A lysine on a strand of the target sat in the middle of this site, with the nanobody's CDR3 running along that strand and a helix lying alongside. The target was a cation transporter from Pirellulaceae, possibly just one domain of it. All structures here were modelled, and every effect on binding was a computed judgment of the predicted interface, with nothing measured.

Target sequence: MSTIVKRTSYVSISAALLIALLASSQSHAETKSRVTTTITVGEMCGGCVKQIIARFDKVKEVAKIHCDIQTKSVVLYPAKNIRLSPAKLWETMESIGKHPLKLVGPDGTFTSKPKKN

Starting nanobody: QVQLQESGGGLVQAGGSLRLSCAASGGTFNIATMGWFRQAPGKEREFVAASRWYDDSTYYADSVRGRFTISRDNAKNTVYLEMNSLKPEDTAVYYCAASLGVVYSVSRPDSYDFWGQGTQVTVSS

A model of the two together, with the target as the first chain:
């Protein structure tokens, strides 16, 4: 009588699954999310807010602005397909006498005037 | 969280008038910009009018300038759209929109943070 030794092969799909997961992690789209820049200042009052809003009304790259007196912050929303320049935003605040303490945006966090590039 | 409720829509004959209202409630936030958009069947949502509260400026799409008037009541956080000389082309769902920030690009829907559910305006010939 013969004893049959049976070999069972398993198809390993681990590598294929890992590749598919990495590929499908996809992405998309991010789309359209507009990344903001936040500038913190040492002093923020109602008059400060009016000056800041009026100044950025002349900056076409900025689509919307939100100032918060309690957190002493200015949130700048870019126009479509625009990436705001940290150096230009910092200079804009300085031009009205508002010296930034901190700027946080897609190019990083700055605690002193960013360099132009 | 800010909630917006439109009212005043309905059926009207061409040449007629309607007044839409949009009341904001539900928050301690200060609204800085309110606007109206509309969407007709099969079309993209389009800008109609906006009011920026910090300087009282108003803005209108060319298709409604001279016929529609946006106004507001600061004490009630309410914006109005008075629509005169209505045409069949004005038939749409009208949406109120609001932002806590000052919107410079008023015609862009993605600049507004809060939206109402809309009110239907139908202008028959």
């Amino acid at each position: 009588m013969s004893t049959i030794v049976k070999r069972t092969s398993y198809v390993s799909i681990s590598a294929a699954l890992l590749i598919a997961l990495l590929a499908s992690s996809q992405s998309h789209a991010e789309t359209k999310s507009r990344v903001t820049t936040t500038i913190t200042v040492g002093e923020m009052c109602g008059g400060c807010v009016k000056q800041i809003i009026a100044r950025f009304d002349k900056v076409k790259e900025v689509a919307k602005i939100h100032c918060d007196i309690q957190t002493k912050s200015v949130v700048l929303y870019p126009a479509k397909n625009i990436r705001l320049s940290p150096a230009k935003l910092w200079e804009t605040m300085e031009s009205i006498g508002k010296h930034p303490l901190k700027l946080v945006g897609p190019d990083g966090t700055f605690t002193s005037k960013p360099k132009k590039n | 969280q800010v909630q917006l409720q439109e009212s005043g829509g309905g059926l009207v004959q061409a040449g007629g008038s309607l007044r839409l209202s949009c009341a904001a409630s539900g928050g301690t936030f200060n609204i800085a910009t309110m606007g109206w958009f509309r969407q007709a069947p099969g079309k993209e949502r389009e800008f109609v009018a906006a009011s920026r509260w910090y300087d009282d400026s108003t803005y209108y799409a060319d298709s409604v300038r001279g016929r529609f008037t946006i106004s507001r009541d600061n004490a009630k956080n309410t914006v109005y759209l008075e629509m005169n000389s209505l045409k069949p082309e004005d038939t749409a769902v009208y949406y109120c929109a609001a932002s806590l920030g000052v919107v410079y690009s008023v015609s862009r829907p993605d600049s507004y943070d809060f939206w109402g559910q809309g009110t239907q305006v139908t202008v028959s010939s």

Numbering runs sequentially along each chain, without an antibody scheme. That lysine was target K64. In the starting model it formed a salt bridge with binder D113, hydrogen bonded to S99 and the backbone of S111, and packed against V103. Binder V102, Y104 and S105 paired backbone to backbone with target I65 and A63. From CDR2, R52 and Y54 reached D57 and I53 on the target helix. Each mutant was built on the best design so far, which I'll call the working design.

L100M+D113Y was predicted to weaken binding greatly. Both positions were in CDR3, where L100 had only grazed target H66 and D113 had supplied the salt bridge to K64. The mutant could not be placed reliably on the target, so there were no new contacts to inspect, and the two substitutions could not be judged separately.

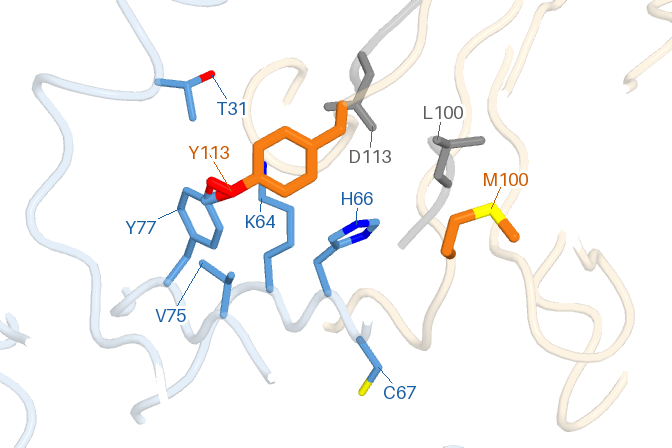
L100M+D113Y near target T31, K64, H66 and V75, with old side chains in gray, new ones in orange and target residues in blue. Here and below, any dashes link polar atoms that lie close in one sampled model; some don't hold up in repeat predictions, and the text doesn't count them.

With G101Y, predicted binding was far weaker. This CDR3 glycine had sat lightly against target K64, I65 and H66, and with tyrosine there the model found no convincing arrangement. Replacing glycine adds bulk and restricts the backbone, which the loop may not have accommodated in this sequence. The starting design stayed in place.

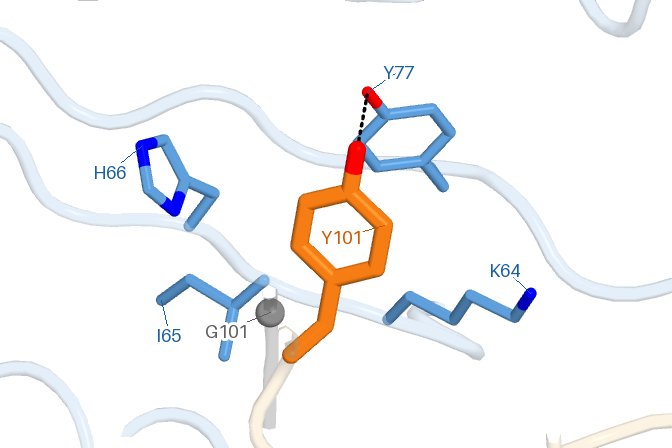
G101Y beside target K64, I65, H66 and Y77.

R108P was predicted to strengthen binding. The CDR3 arginine had packed against target K80 and sat close to target R34, putting a positive charge among positive charges. Proline made no consistent contact with the target, so the gain probably came from removing repulsion, perhaps helped by a stiffer loop. This mutant became the working design.

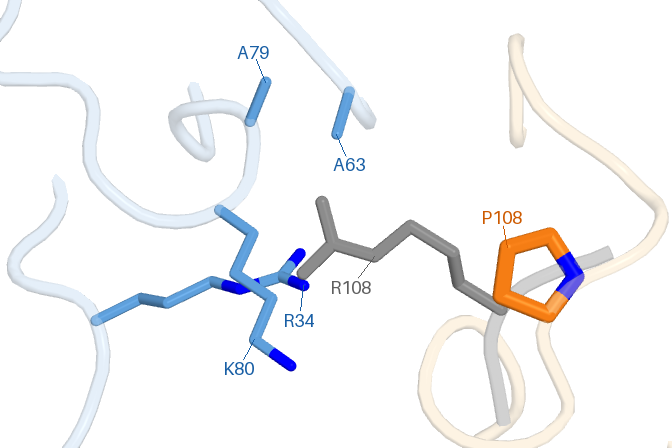
R108P near target R34, A63, A79 and K80.

Y104R+D110G weakened predicted binding. The CDR3 tyrosine had lain between helix and strand, packing against target I53, F56, D57 and V62 through I65 and hydrogen bonding to the I53 backbone. Arginine kept the backbone pairing with A63 and hydrogen bonded to the D57 backbone, but packed only on K60 and A63. Meanwhile, glycine at 110 gave up a salt bridge to target R34. Either loss could have mattered, and neither substitution was kept.

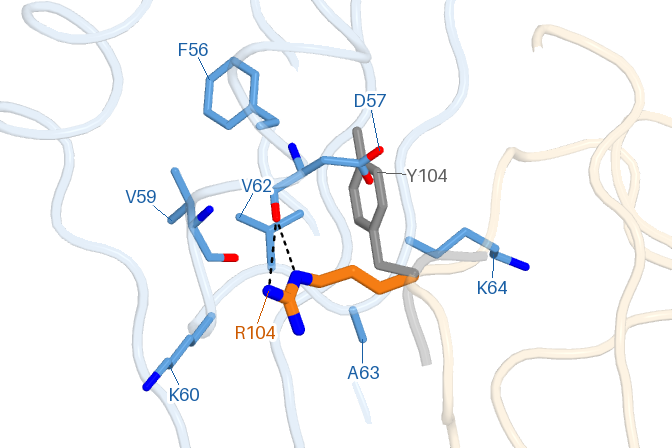
Y104R among target F56, D57, K60, V62 and A63.

For V102P+Y104R, the prediction was a large loss of binding. Binder V102 had packed on target I53 and shared a backbone hydrogen bond with I65, while Y104 had filled the neighboring pocket. No trustworthy complex emerged. Proline has no backbone NH and suits strand pairing poorly, so it may have compounded the loss of the aromatic ring, though it was never tested alone.

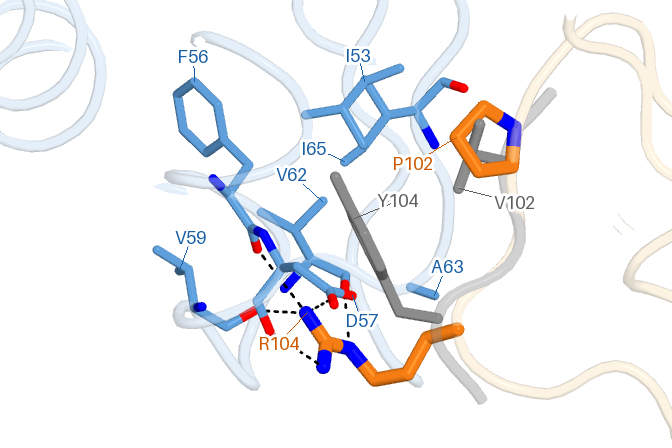
V102P+Y104R with target I53, F56, D57, A63 and I65.

D113S was predicted to weaken binding sharply. Where aspartate had formed a salt bridge with target K64, the short, neutral serine hardly reached it. The nanobody shifted, and the backbone of binder S111 lost its own hydrogen bond to K64. The salt bridge had apparently helped position this part of CDR3, and serine offered nothing in exchange.

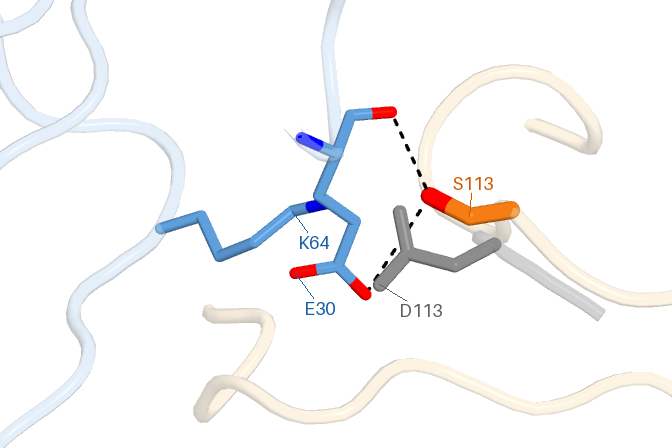
D113S near target E30 and K64.

G101Y+Y104F was predicted to strengthen binding. In place of glycine's glancing contacts, Y101 packed against target K64, I65, H66 and V75, and the backbone of binder L100 gained a hydrogen bond to H66. F104 lost the hydrogen bond to the I53 backbone but retained the tyrosine's packing and its pairing with A63.

G101Y had fared badly on the starting sequence, so its effect seemed to depend on context. Dropping the hydroxyl at 104 may have let the loop settle differently, but P108 was also present this time, and no single substitution could take the credit. Both new residues joined P108 in the working design.

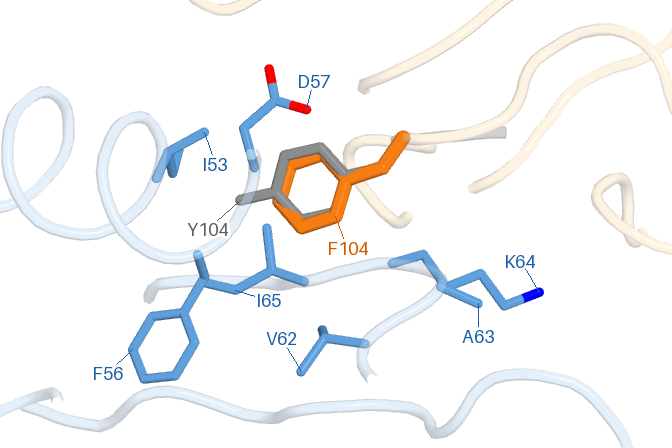
Y104F among target I53, F56, D57, V62, A63 and I65.

Under S99N, predicted binding fell steeply. In the working design this CDR3 serine only brushed target K64, yet the asparagine mutant had no dependable docked position. So light a contact did not explain the result. A small residue may have been needed for the shape of the loop.

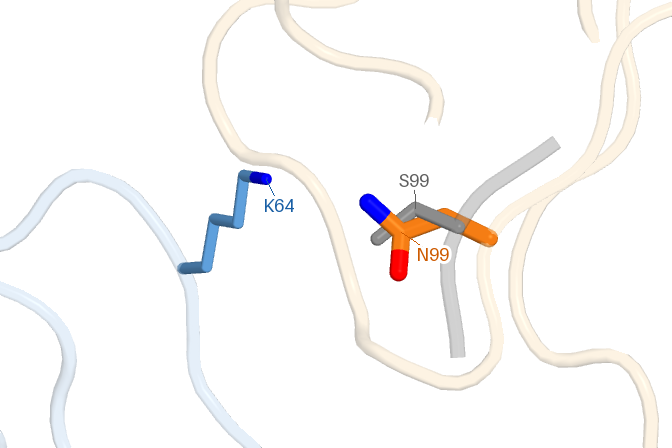
S99N next to target K64.

R52S+V102I was predicted to weaken binding severely. The first substitution removed the CDR2 salt bridge to target D57. The second enlarged a side chain already packed against target I53 and I65. The model could not settle on a complex, leaving it unclear whether lost charge pairing, crowding or both were responsible.

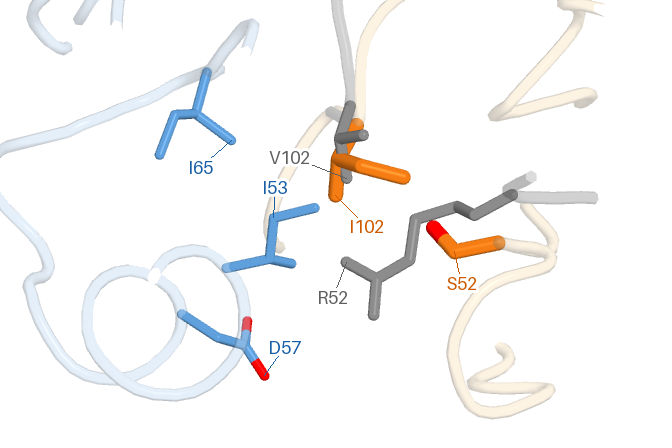
R52S+V102I with target I53, D57 and I65.

Y101G+F104A left predicted binding much weaker. With both rings gone, G101 merely skimmed the target strand, and A104 kept only its packing and backbone bond with A63. Binder L100 lost its hydrogen bond to H66, and V102 stopped packing on I65. Binder Y54 picked up contacts with target A54 and D57, and S99 hydrogen bonded to K64, but these evidently could not replace so much packed surface.

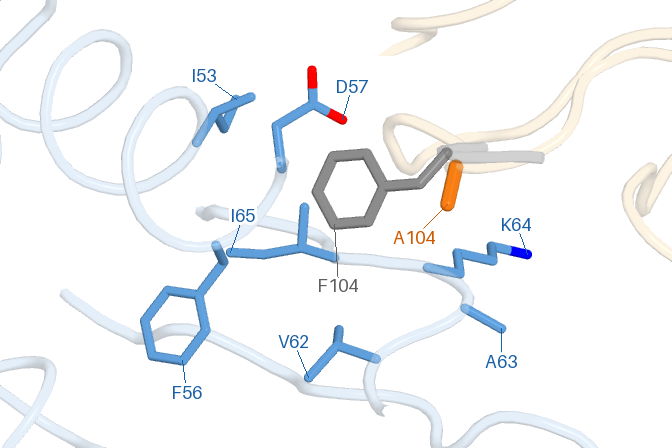
F104A facing target I53, F56, D57, V62, A63 and I65.

F104L was predicted to weaken binding. Leucine still reached target F56, D57, V62, A63 and I65, but no longer packed on I53 or K64. The nanobody moved, bringing its Y54 against target V49 and breaking the L100 backbone bond to H66. Hydrophobicity alone seemed insufficient here, probably because leucine could not span the pocket as a flat ring did.

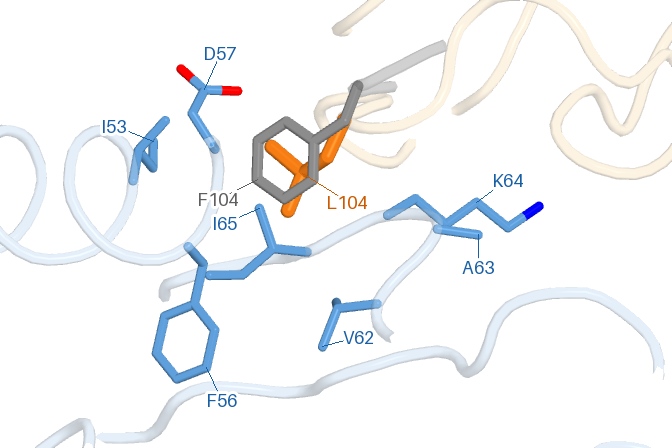
F104L among target I53, F56, V62, A63, K64 and I65.

F104Q also came with weaker predicted binding. Glutamine hydrogen bonded to the backbones of target F56, V59 and V62 and kept the pairing with A63, but its packing shrank to D57. Binder Y101 lost touch with V75, Y54 met V49, and binder D55 came close to the like-charged target D57. The new hydrogen bonds apparently did not repay the loss of nonpolar packing, so F104 stayed.

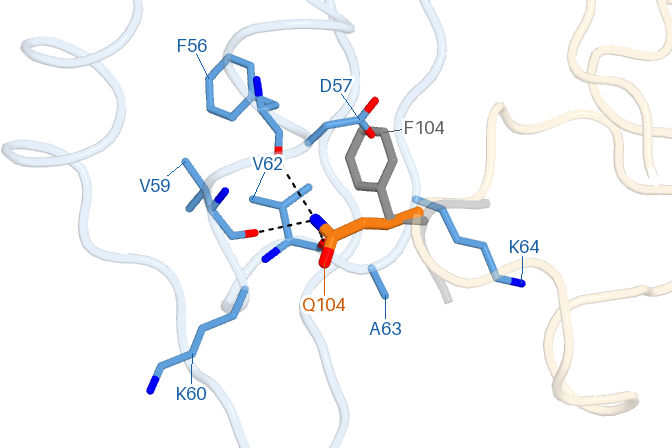
Target F56, D57, V59, V62 and A63 around F104Q.

V102I+D113Q was predicted to weaken binding by a wide margin. Isoleucine reproduced valine's contacts with target I53 and I65, whereas glutamine traded the K64 salt bridge for a faint touch. Binder Y101 also came off V75, and V103 came off K64. The resemblance to D113S pointed toward position 113, although the isoleucine could not be cleared.

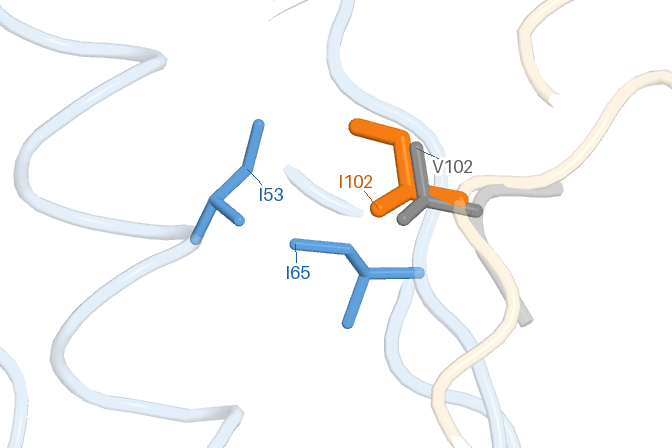
V102I beside target I53 and I65.

Y54V lowered predicted binding. Both tyrosine and valine at this CDR2 position packed on target I53, so the contacts gave no clear explanation. The larger ring may simply have covered more of the helix, and it remained in the working design.

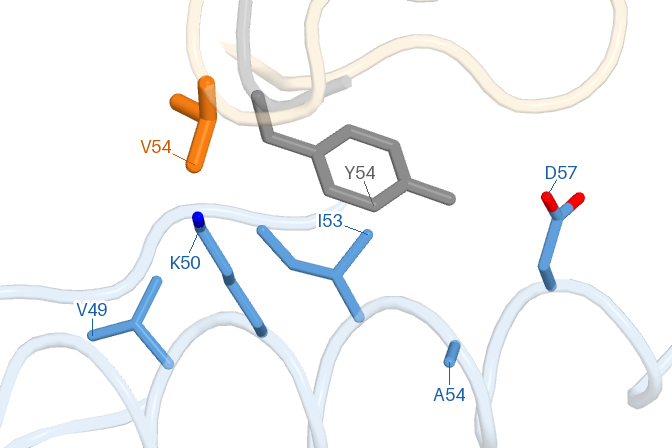
Y54V against target V49, K50, I53, A54 and D57.

D113Y was predicted to strengthen binding. The salt bridge to target K64 went, but the tyrosine packed against E30 on another target helix. Other CDR3 residues engaged that helix too: S99 and the L100 backbone hydrogen bonded to E30, and L100 packed on T31. Unlike serine or glutamine, tyrosine seemed to replace the old anchor with a new one. It had earlier been part of a poor mutant, but that one also carried L100M and lacked P108, Y101 and F104. This time it was kept.

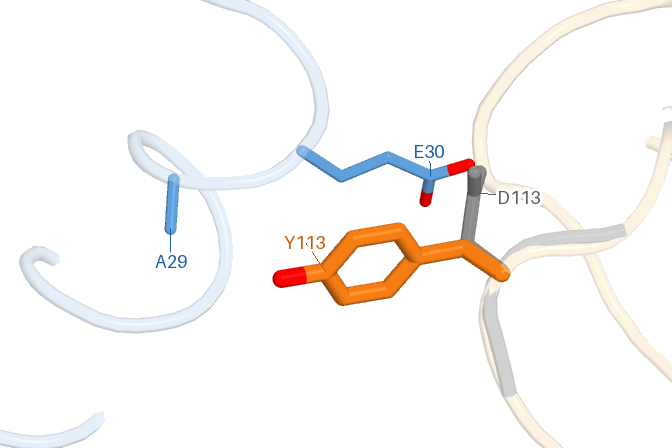
D113Y near target A29 and E30, with the old binder laid onto the new pose.

That mutant, G101Y+Y104F+R108P+D113Y relative to the start, was the best design overall. Its interface was modelled with confidence, and its predicted binding was far stronger than that of the starting nanobody.

Final nanobody: QVQLQESGGGLVQAGGSLRLSCAASGGTFNIATMGWFRQAPGKEREFVAASRWYDDSTYYADSVRGRFTISRDNAKNTVYLEMNSLKPEDTAVYYCAASLYVVFSVSPPDSYYFWGQGTQVTVSS

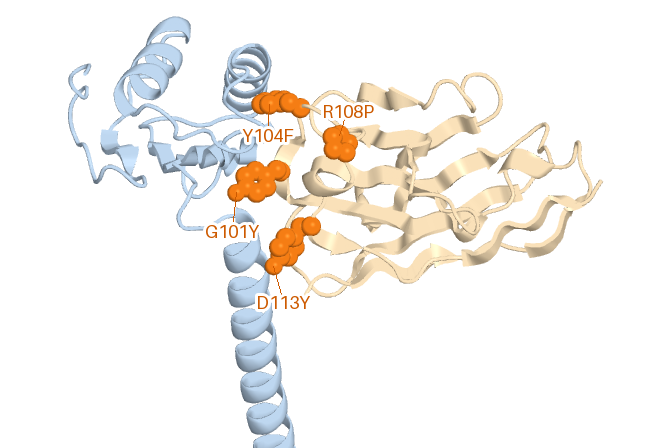
The whole final complex, with the target in pale blue, the binder in pale orange and side chains that differ from the start as orange spheres.

For this target, the predictions favored a CDR3 that paired its backbone with target A63 and I65 through binder positions 104 and 102, with aromatic rings on either side. Position 104 preferred phenylalanine over leucine or glutamine in the pocket around target I53, F56 and V62. Tyrosine at 101 covered target K64 through H66, V75, Y77, E30 and T31, but was favored only in the company of F104 and P108. Position 113 needed a substantial contact of its own, either aspartate paired with K64 or, better in the final context, tyrosine against E30.

Around that core, the predictions favored a small serine at 99 and tyrosine at 54 against the target helix. L100 and V102 were best left alone, with the caveat that they were only ever changed in pairs with other positions. The things to avoid were a positive charge at 108 near target R34 and K80, a non-aromatic side chain at 104, and giving up the K64 salt bridge without another contact to take its place.